Engineer: The site on this Desulfovibrio type III secretion chaperone, of the CesT family, mixes acidic side chains with hydrophobic strands. How can a minibinder satisfy both?

Target sequence: MNKHMTPIFLYLNERFGPDAVQAEGEDQISLAVDERLILLHHFEVSEKLLMATGIAPLPENGREQLCLALLQGQYFFHKTSGMTLAVDTEARFVVLQLCVDADAKLMDDFATILENFVHVAAYWAETCRRLGEGAASPSAEVPLDLLTSGLRV

Starting binder: STRDRLAELLDIAQMLAAAHEAVERDPSRKQPLIEARRRLIRYDGVLRKTGDRKAQAVARALILAQSLHDPAGVVRMIIEDLRRRIAEEDRRS

The predicted pose of the binder on its target:
Amino acid sequence: MNKHMTPIFLYLNERFGPDAVQAEGEDQISLAVDERLILLHHFEVSEKLLMATGIAPLPENGREQLCLALLQGQYFFHKTSGMTLAVDTEARFVVLQLCVDADAKLMDDFATILENFVHVAAYWAETCRRLGEGAASPSAEVPLDLLTSGLRV
Amino acid sequence: STRDRLAELLDIAQMLAAAHEAVERDPSRKQPLIEARRRLIRYDGVLRKTGDRKAQAVARALILAQSLHDPAGVVRMIIEDLRRRIAEEDRRS
């Protein structure tokens, strides 16, 4: 395990226990927290740490309104707090990602970074679940109701 | 081969599905799920060395499904997709 990942691994093992944490190779950790699997990847060349988690499966129908909602939430980082909503088209999943500098100061803020990531992931997982139901559209939403009702057909 | 890798992922996905069903019946029975997830993560590491993008995408889908509140239905959908992909690979032989 590389120099940047070792402190993260030790911290996660201490906080969440060994059953929740799995190292893979030199550059990857998986973490189970609040019933959510989070992947951490270190990119040595760029010296970045990437956190990623699944948000929702990409539906067969209604992708237009889903993608519009994701992009709207991403606009000026309004509802992502600087994190990135993305679609993995090969795995057919909506993913939340965060990329941070993997430097000597990372551990100063890591607990806060992780807590915020889990919070934003939970918000978007619930939001995507509600959009998939269609019938639960909030009354205060932008007029996408016609597109949302199309999911039920 | 891609076919062999997809078959291994099918075994892992079936193990995950059984483990999720066990937790649904008895939330204290998490050990099979921990073991299935560990096997999945280890095999994903193996796949990253192979350059097999088809198998890699399925492994990512199984991993991402583990982030869902109720993953069992999505894992079953991935199992059906795996069966279709294996059949496609068999036609190429």

Analyst: Every structure here, and every gain, loss or tie, is a computed estimate rather than a measurement.

Engineer: What does p.Gln31Arg + p.Asp44His do in the binder's helix 2?

Analyst: Computed binding goes up, making this the current lead. Gln31 has no stable contact, whereas Arg31 forms a salt bridge with target Asp19, replacing one from binder Arg38. Position 44 only grazes target Gln28 either way. Both substitutions make the binder more positive, which may suit this acidic surface.

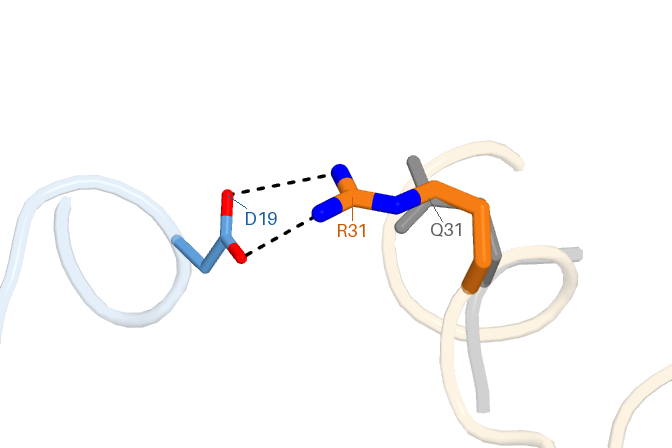
Binder p.Gln31Arg beside target Asp19, with the old side chain gray, the new one orange and target residues blue. The close-ups each come from a single predicted structure, whose polar contacts are dashed; the discussion ignores those that don't recur across predictions.

Engineer: And p.Arg38Leu + p.Val74His?

Analyst: Computed binding holds level, so the current lead stays. In helix 2, Leu38 still rests against target Gln22 but gives up arginine's backbone hydrogen bonds. In helix 4, His74 adds target Pro57 to its contact with Phe93, possibly compensating.

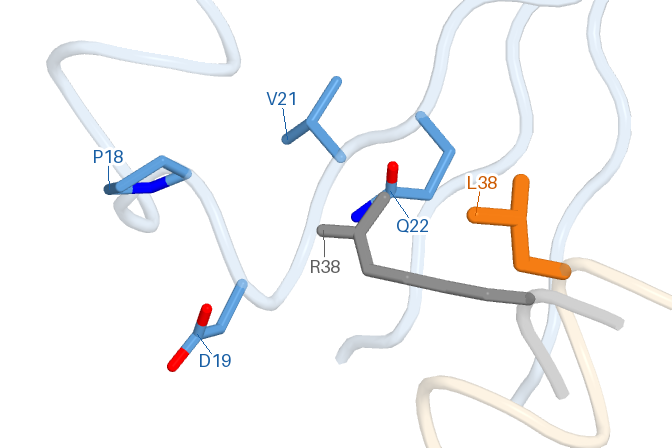
Binder p.Arg38Leu with target Pro18, Asp19, Val21 and Gln22.

Engineer: What about p.Arg38Met + p.Arg42Asn?

Analyst: That pair comes out behind in the prediction. Met38 loses the hydrogen bonds to the backbone of target Pro18 and Val21, while neighbouring Asn42 gains one to Gln22. Removing two positive charges near target acids may be the cost.

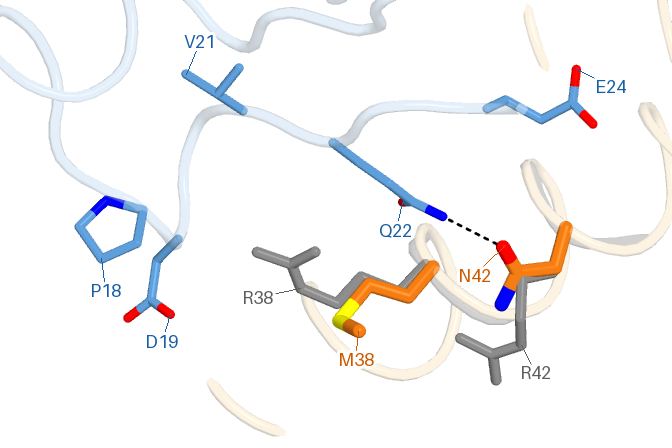
Binder p.Arg38Met + p.Arg42Asn with target Pro18, Asp19, Val21, Gln22 and Glu24.

Engineer: In helix 3, how does p.Arg60Lys + p.Ala61Tyr fare?

Analyst: Computed binding goes down sharply. Arg60 bridges target Asp88 and Glu90, but lysine reaches only Asp88. Tyr61 trades alanine's contact with target Ala91 for Phe93, which binder Val74 stops touching. Either the lost bridge or crowding could be responsible.

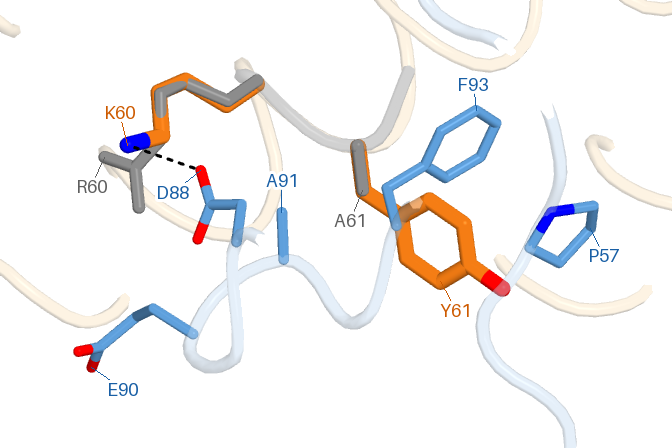
Binder p.Arg60Lys + p.Ala61Tyr with target Pro57, Asp88, Glu90, Ala91 and Phe93.

Engineer: What happens with p.Leu64Gln + p.Met77Glu?

Analyst: This trial comes out ahead in the prediction and becomes the current lead. In helix 3, Gln64 keeps leucine's packing against target Gly54, Phe93 and Val95 and adds a hydrogen bond to Asp88. That bond plausibly helps, though helix 4's position 77, without lasting contacts before or after, may contribute indirectly.

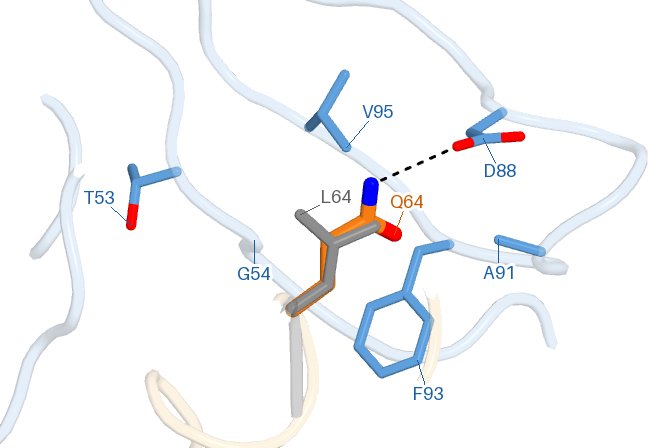
Binder p.Leu64Gln with target Thr53, Gly54, Asp88, Ala91, Phe93 and Val95.

Engineer: And p.Lys30Ala + p.Ala65Phe?

Analyst: The prediction puts it far behind. Binder position 30 stays clear of the target. In helix 3, Ala65 merely brushes target Phe93, while Phe65 presses against it and binder Val74 loses contact. The ring may be too large for that space.

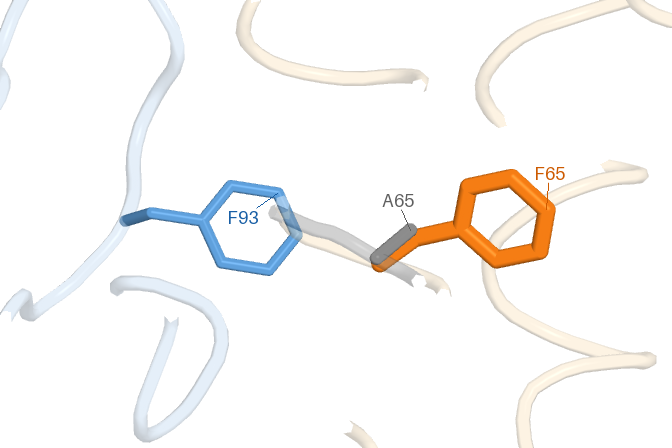
Binder p.Ala65Phe beside target Phe93.

Engineer: What does p.Arg48Gln + p.Ala57Ile give?

Analyst: Computed binding goes down. In helix 2, Gln48 retains the hydrogen bond to target Gln28 but, being neutral, forfeits the salt bridge to Asp27. Helix 3's Ile57 lies against target Glu90 as alanine does, so the lost charge pair seems the likelier cause.

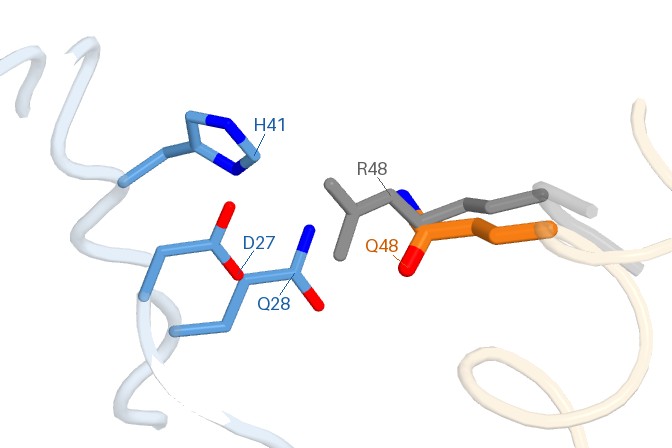
Binder p.Arg48Gln with target Asp27, Gln28 and His41.

Engineer: How about p.Ile34Lys + p.Arg38Tyr in helix 2?

Analyst: It comes out behind in the prediction. Lys34 touches target Asp19, like isoleucine, without forming a salt bridge. Tyr38 keeps target Gln22 but loses the bonds to Pro18 and Val21. Binder Arg31 and Arg53 also lose their salt bridges, suggesting a wider disturbance.

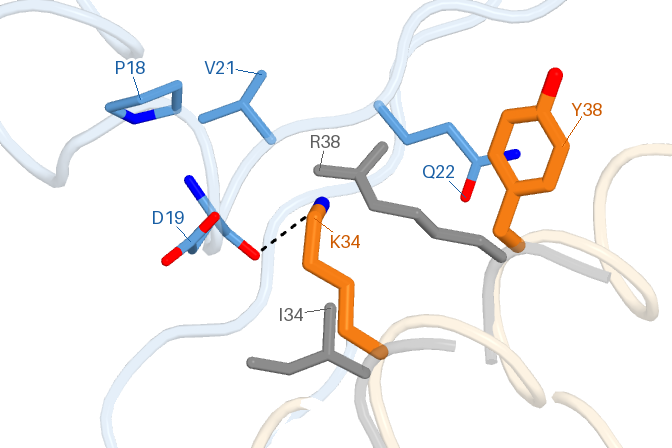
Binder p.Ile34Lys + p.Arg38Tyr with target Pro18, Asp19, Val21 and Gln22.

Engineer: And p.Gly45Phe + p.Leu68Asp?

Analyst: Computed binding goes down steeply, and no reliable pose emerges. In the current lead, helix 2's Gly45 skims target Glu24, and loop residue Leu68 covers target Ala56, Pro57 and Phe93. A carboxylate would probably be costly to bury on that hydrophobic patch, though Phe45 may share the blame.

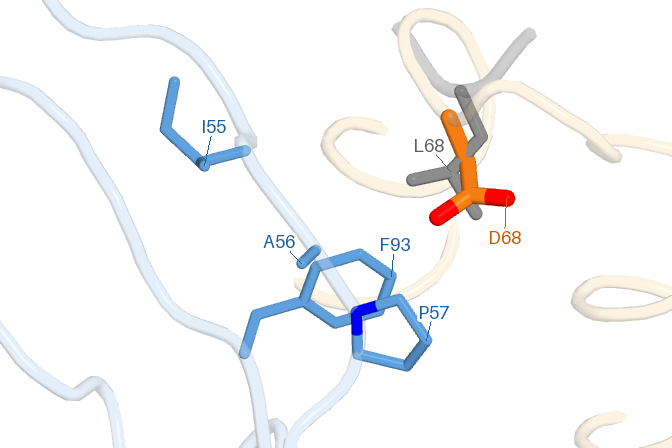
Binder p.Leu68Asp, laid onto the earlier design's pose, with target Ile55, Ala56, Pro57 and Phe93.

Engineer: What comes of p.Arg38Ile + p.Ser67Leu?

Analyst: It lands far behind in the prediction, also without a trustworthy pose. Helix 3's Ser67 hydrogen-bonds to target Thr53 and the Leu37 backbone. Leucine is bulkier and lacks the hydroxyl. Since an earlier design tolerates a hydrophobic residue at binder position 38, losing the serine is the stronger suspect.

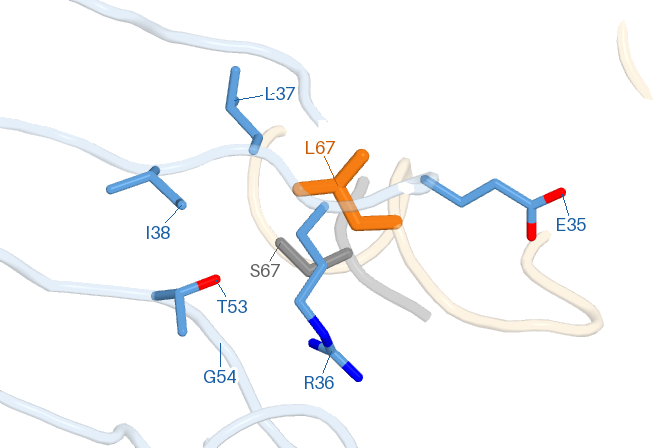
Binder p.Ser67Leu with target Glu35, Arg36, Leu37, Ile38, Thr53 and Gly54.

Engineer: What about p.Arg60Asn + p.Ala61Leu?

Analyst: Down goes computed binding. The short, neutral Asn60 loses the bridges to target Asp88 and Glu90, and binder Arg53 releases Glu90 too. Leu61 moves from target Ala91 to Glu90, Arg92 and Phe93, but that packing apparently cannot make up the difference.

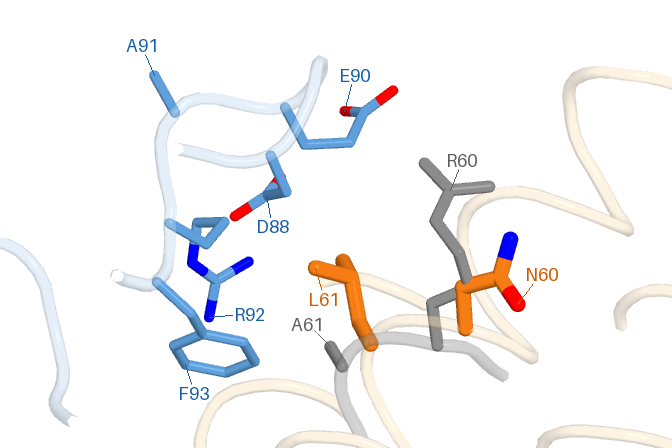
Binder p.Arg60Asn + p.Ala61Leu with target Asp88, Glu90, Ala91, Arg92 and Phe93.

Engineer: And p.Ile63Tyr + p.Ala65Gln, also in helix 3?

Analyst: Computed binding goes down a long way. Tyr63 leaves target Leu39 for Ser30, Leu37 and a hydrogen bond to the Ile38 backbone. Gln65 meets target Phe93, while binder Gln64 loses target Val95. The larger side chains may shift the helix out of position.

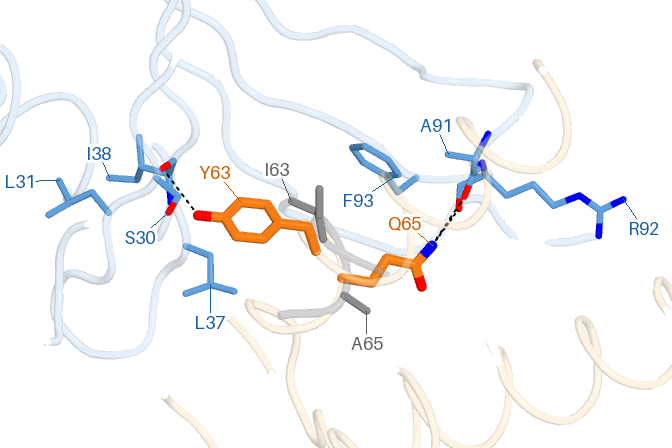
Binder p.Ile63Tyr + p.Ala65Gln with target Ser30, Leu31, Leu37, Ile38, Ala91, Arg92 and Phe93.

Engineer: How does p.Gly45Tyr + p.Ala65Val do?

Analyst: The prediction is essentially a tie, and the current lead stands. Where glycine hardly reaches, Tyr45 spreads over target Glu24, Gly25, Asp27 and Gln28, hydrogen-bonding to Asp27. Val65 contacts target Phe93, which binder Val74 again loses. Gains and losses may cancel, and position 45 evidently has room for a ring.

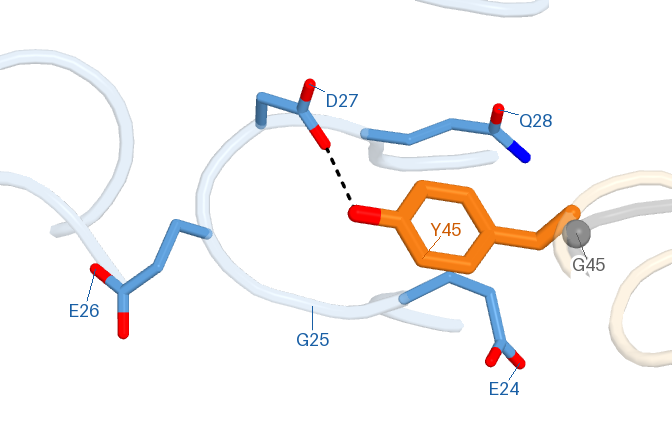
Binder p.Gly45Tyr with target Glu24, Gly25, Glu26, Asp27 and Gln28.

Engineer: What about p.Arg38Thr + p.Arg60Tyr?

Analyst: This one comes out far behind in the prediction. Thr38 holds only target Gln22, and Tyr60 abandons target Asp88 and Glu90 for Leu39. Binder Arg53 and Gln64 lose their bonds to those acids as well, which probably leaves them poorly partnered.

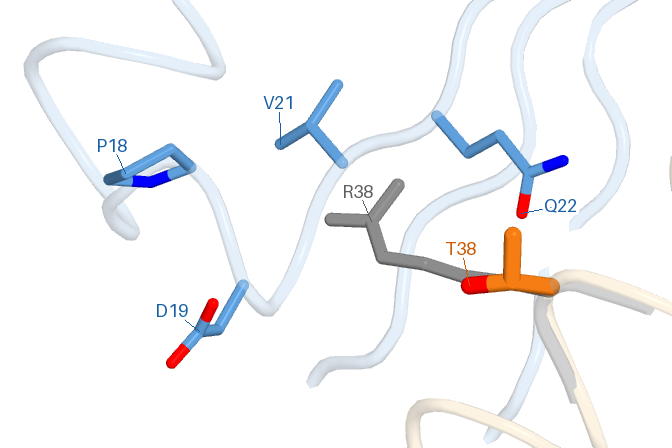
Binder p.Arg38Thr with target Pro18, Asp19, Val21 and Gln22.

Engineer: And p.Gln64Trp + p.Leu68Ala?

Analyst: Computed binding goes up, giving a new current lead. Trp64 keeps glutamine's contacts, including the hydrogen bond to target Asp88, and extends to Leu39, Ala52 and Thr53. An indole offers both broad hydrophobic surface and an NH donor, which likely suits this spot. Ala68 gives up leucine's packing, while binder His69 meets target Arg129. The separate contributions remain unresolved.

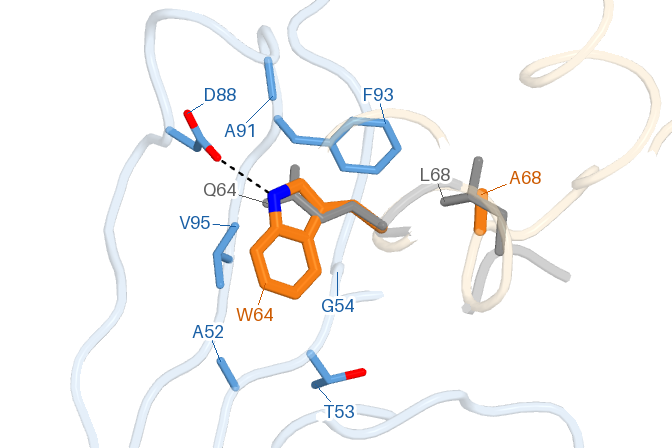
Binder p.Gln64Trp + p.Leu68Ala with target Ala52, Thr53, Gly54, Asp88, Ala91, Phe93 and Val95.

Engineer: Which design is best overall?

Analyst: That last one, far ahead of the start in the prediction, with a confidently modelled interface. It carries p.Gln31Arg + p.Asp44His + p.Leu64Trp + p.Leu68Ala + p.Met77Glu.

Final binder: STRDRLAELLDIAQMLAAAHEAVERDPSRKRPLIEARRRLIRYHGVLRKTGDRKAQAVARALIWAQSAHDPAGVVREIIEDLRRRIAEEDRRS

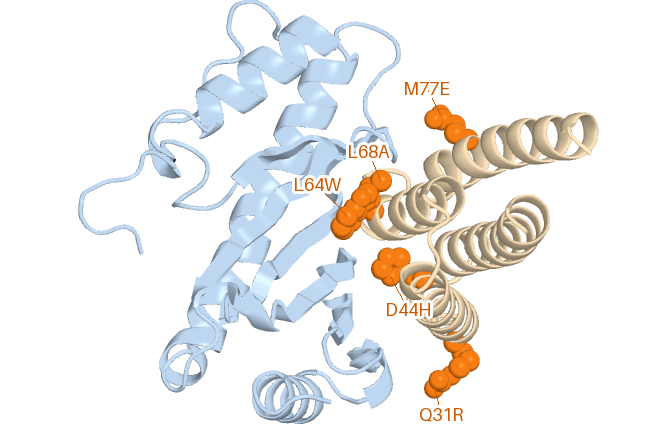
The final complex, with the target pale blue, the binder pale orange and side chains that differ from the start as orange spheres.

Engineer: So what does this target want?

Analyst: The predictions favor a large side chain with a hydrogen-bond donor at binder position 64, covering the target's strands and reaching Asp88. Nearby, they favor a small hydroxyl at 67, isoleucine at 63 and small residues at 61 and 65. Around that centre, they favor arginines facing target acids: Arg31 at Asp19, Arg48 at Asp27, Arg53 at Glu90, and Arg60 at Asp88 and Glu90. Binder Arg38 grips the target backbone, though one design ties without it.

Designs that replace binder Arg60 or Ser67, add bulk beside target Phe93 at 61, put long or aromatic residues at 65, or place an acid at 68 all fall behind. Because the substitutions come in pairs, each preference remains an inference.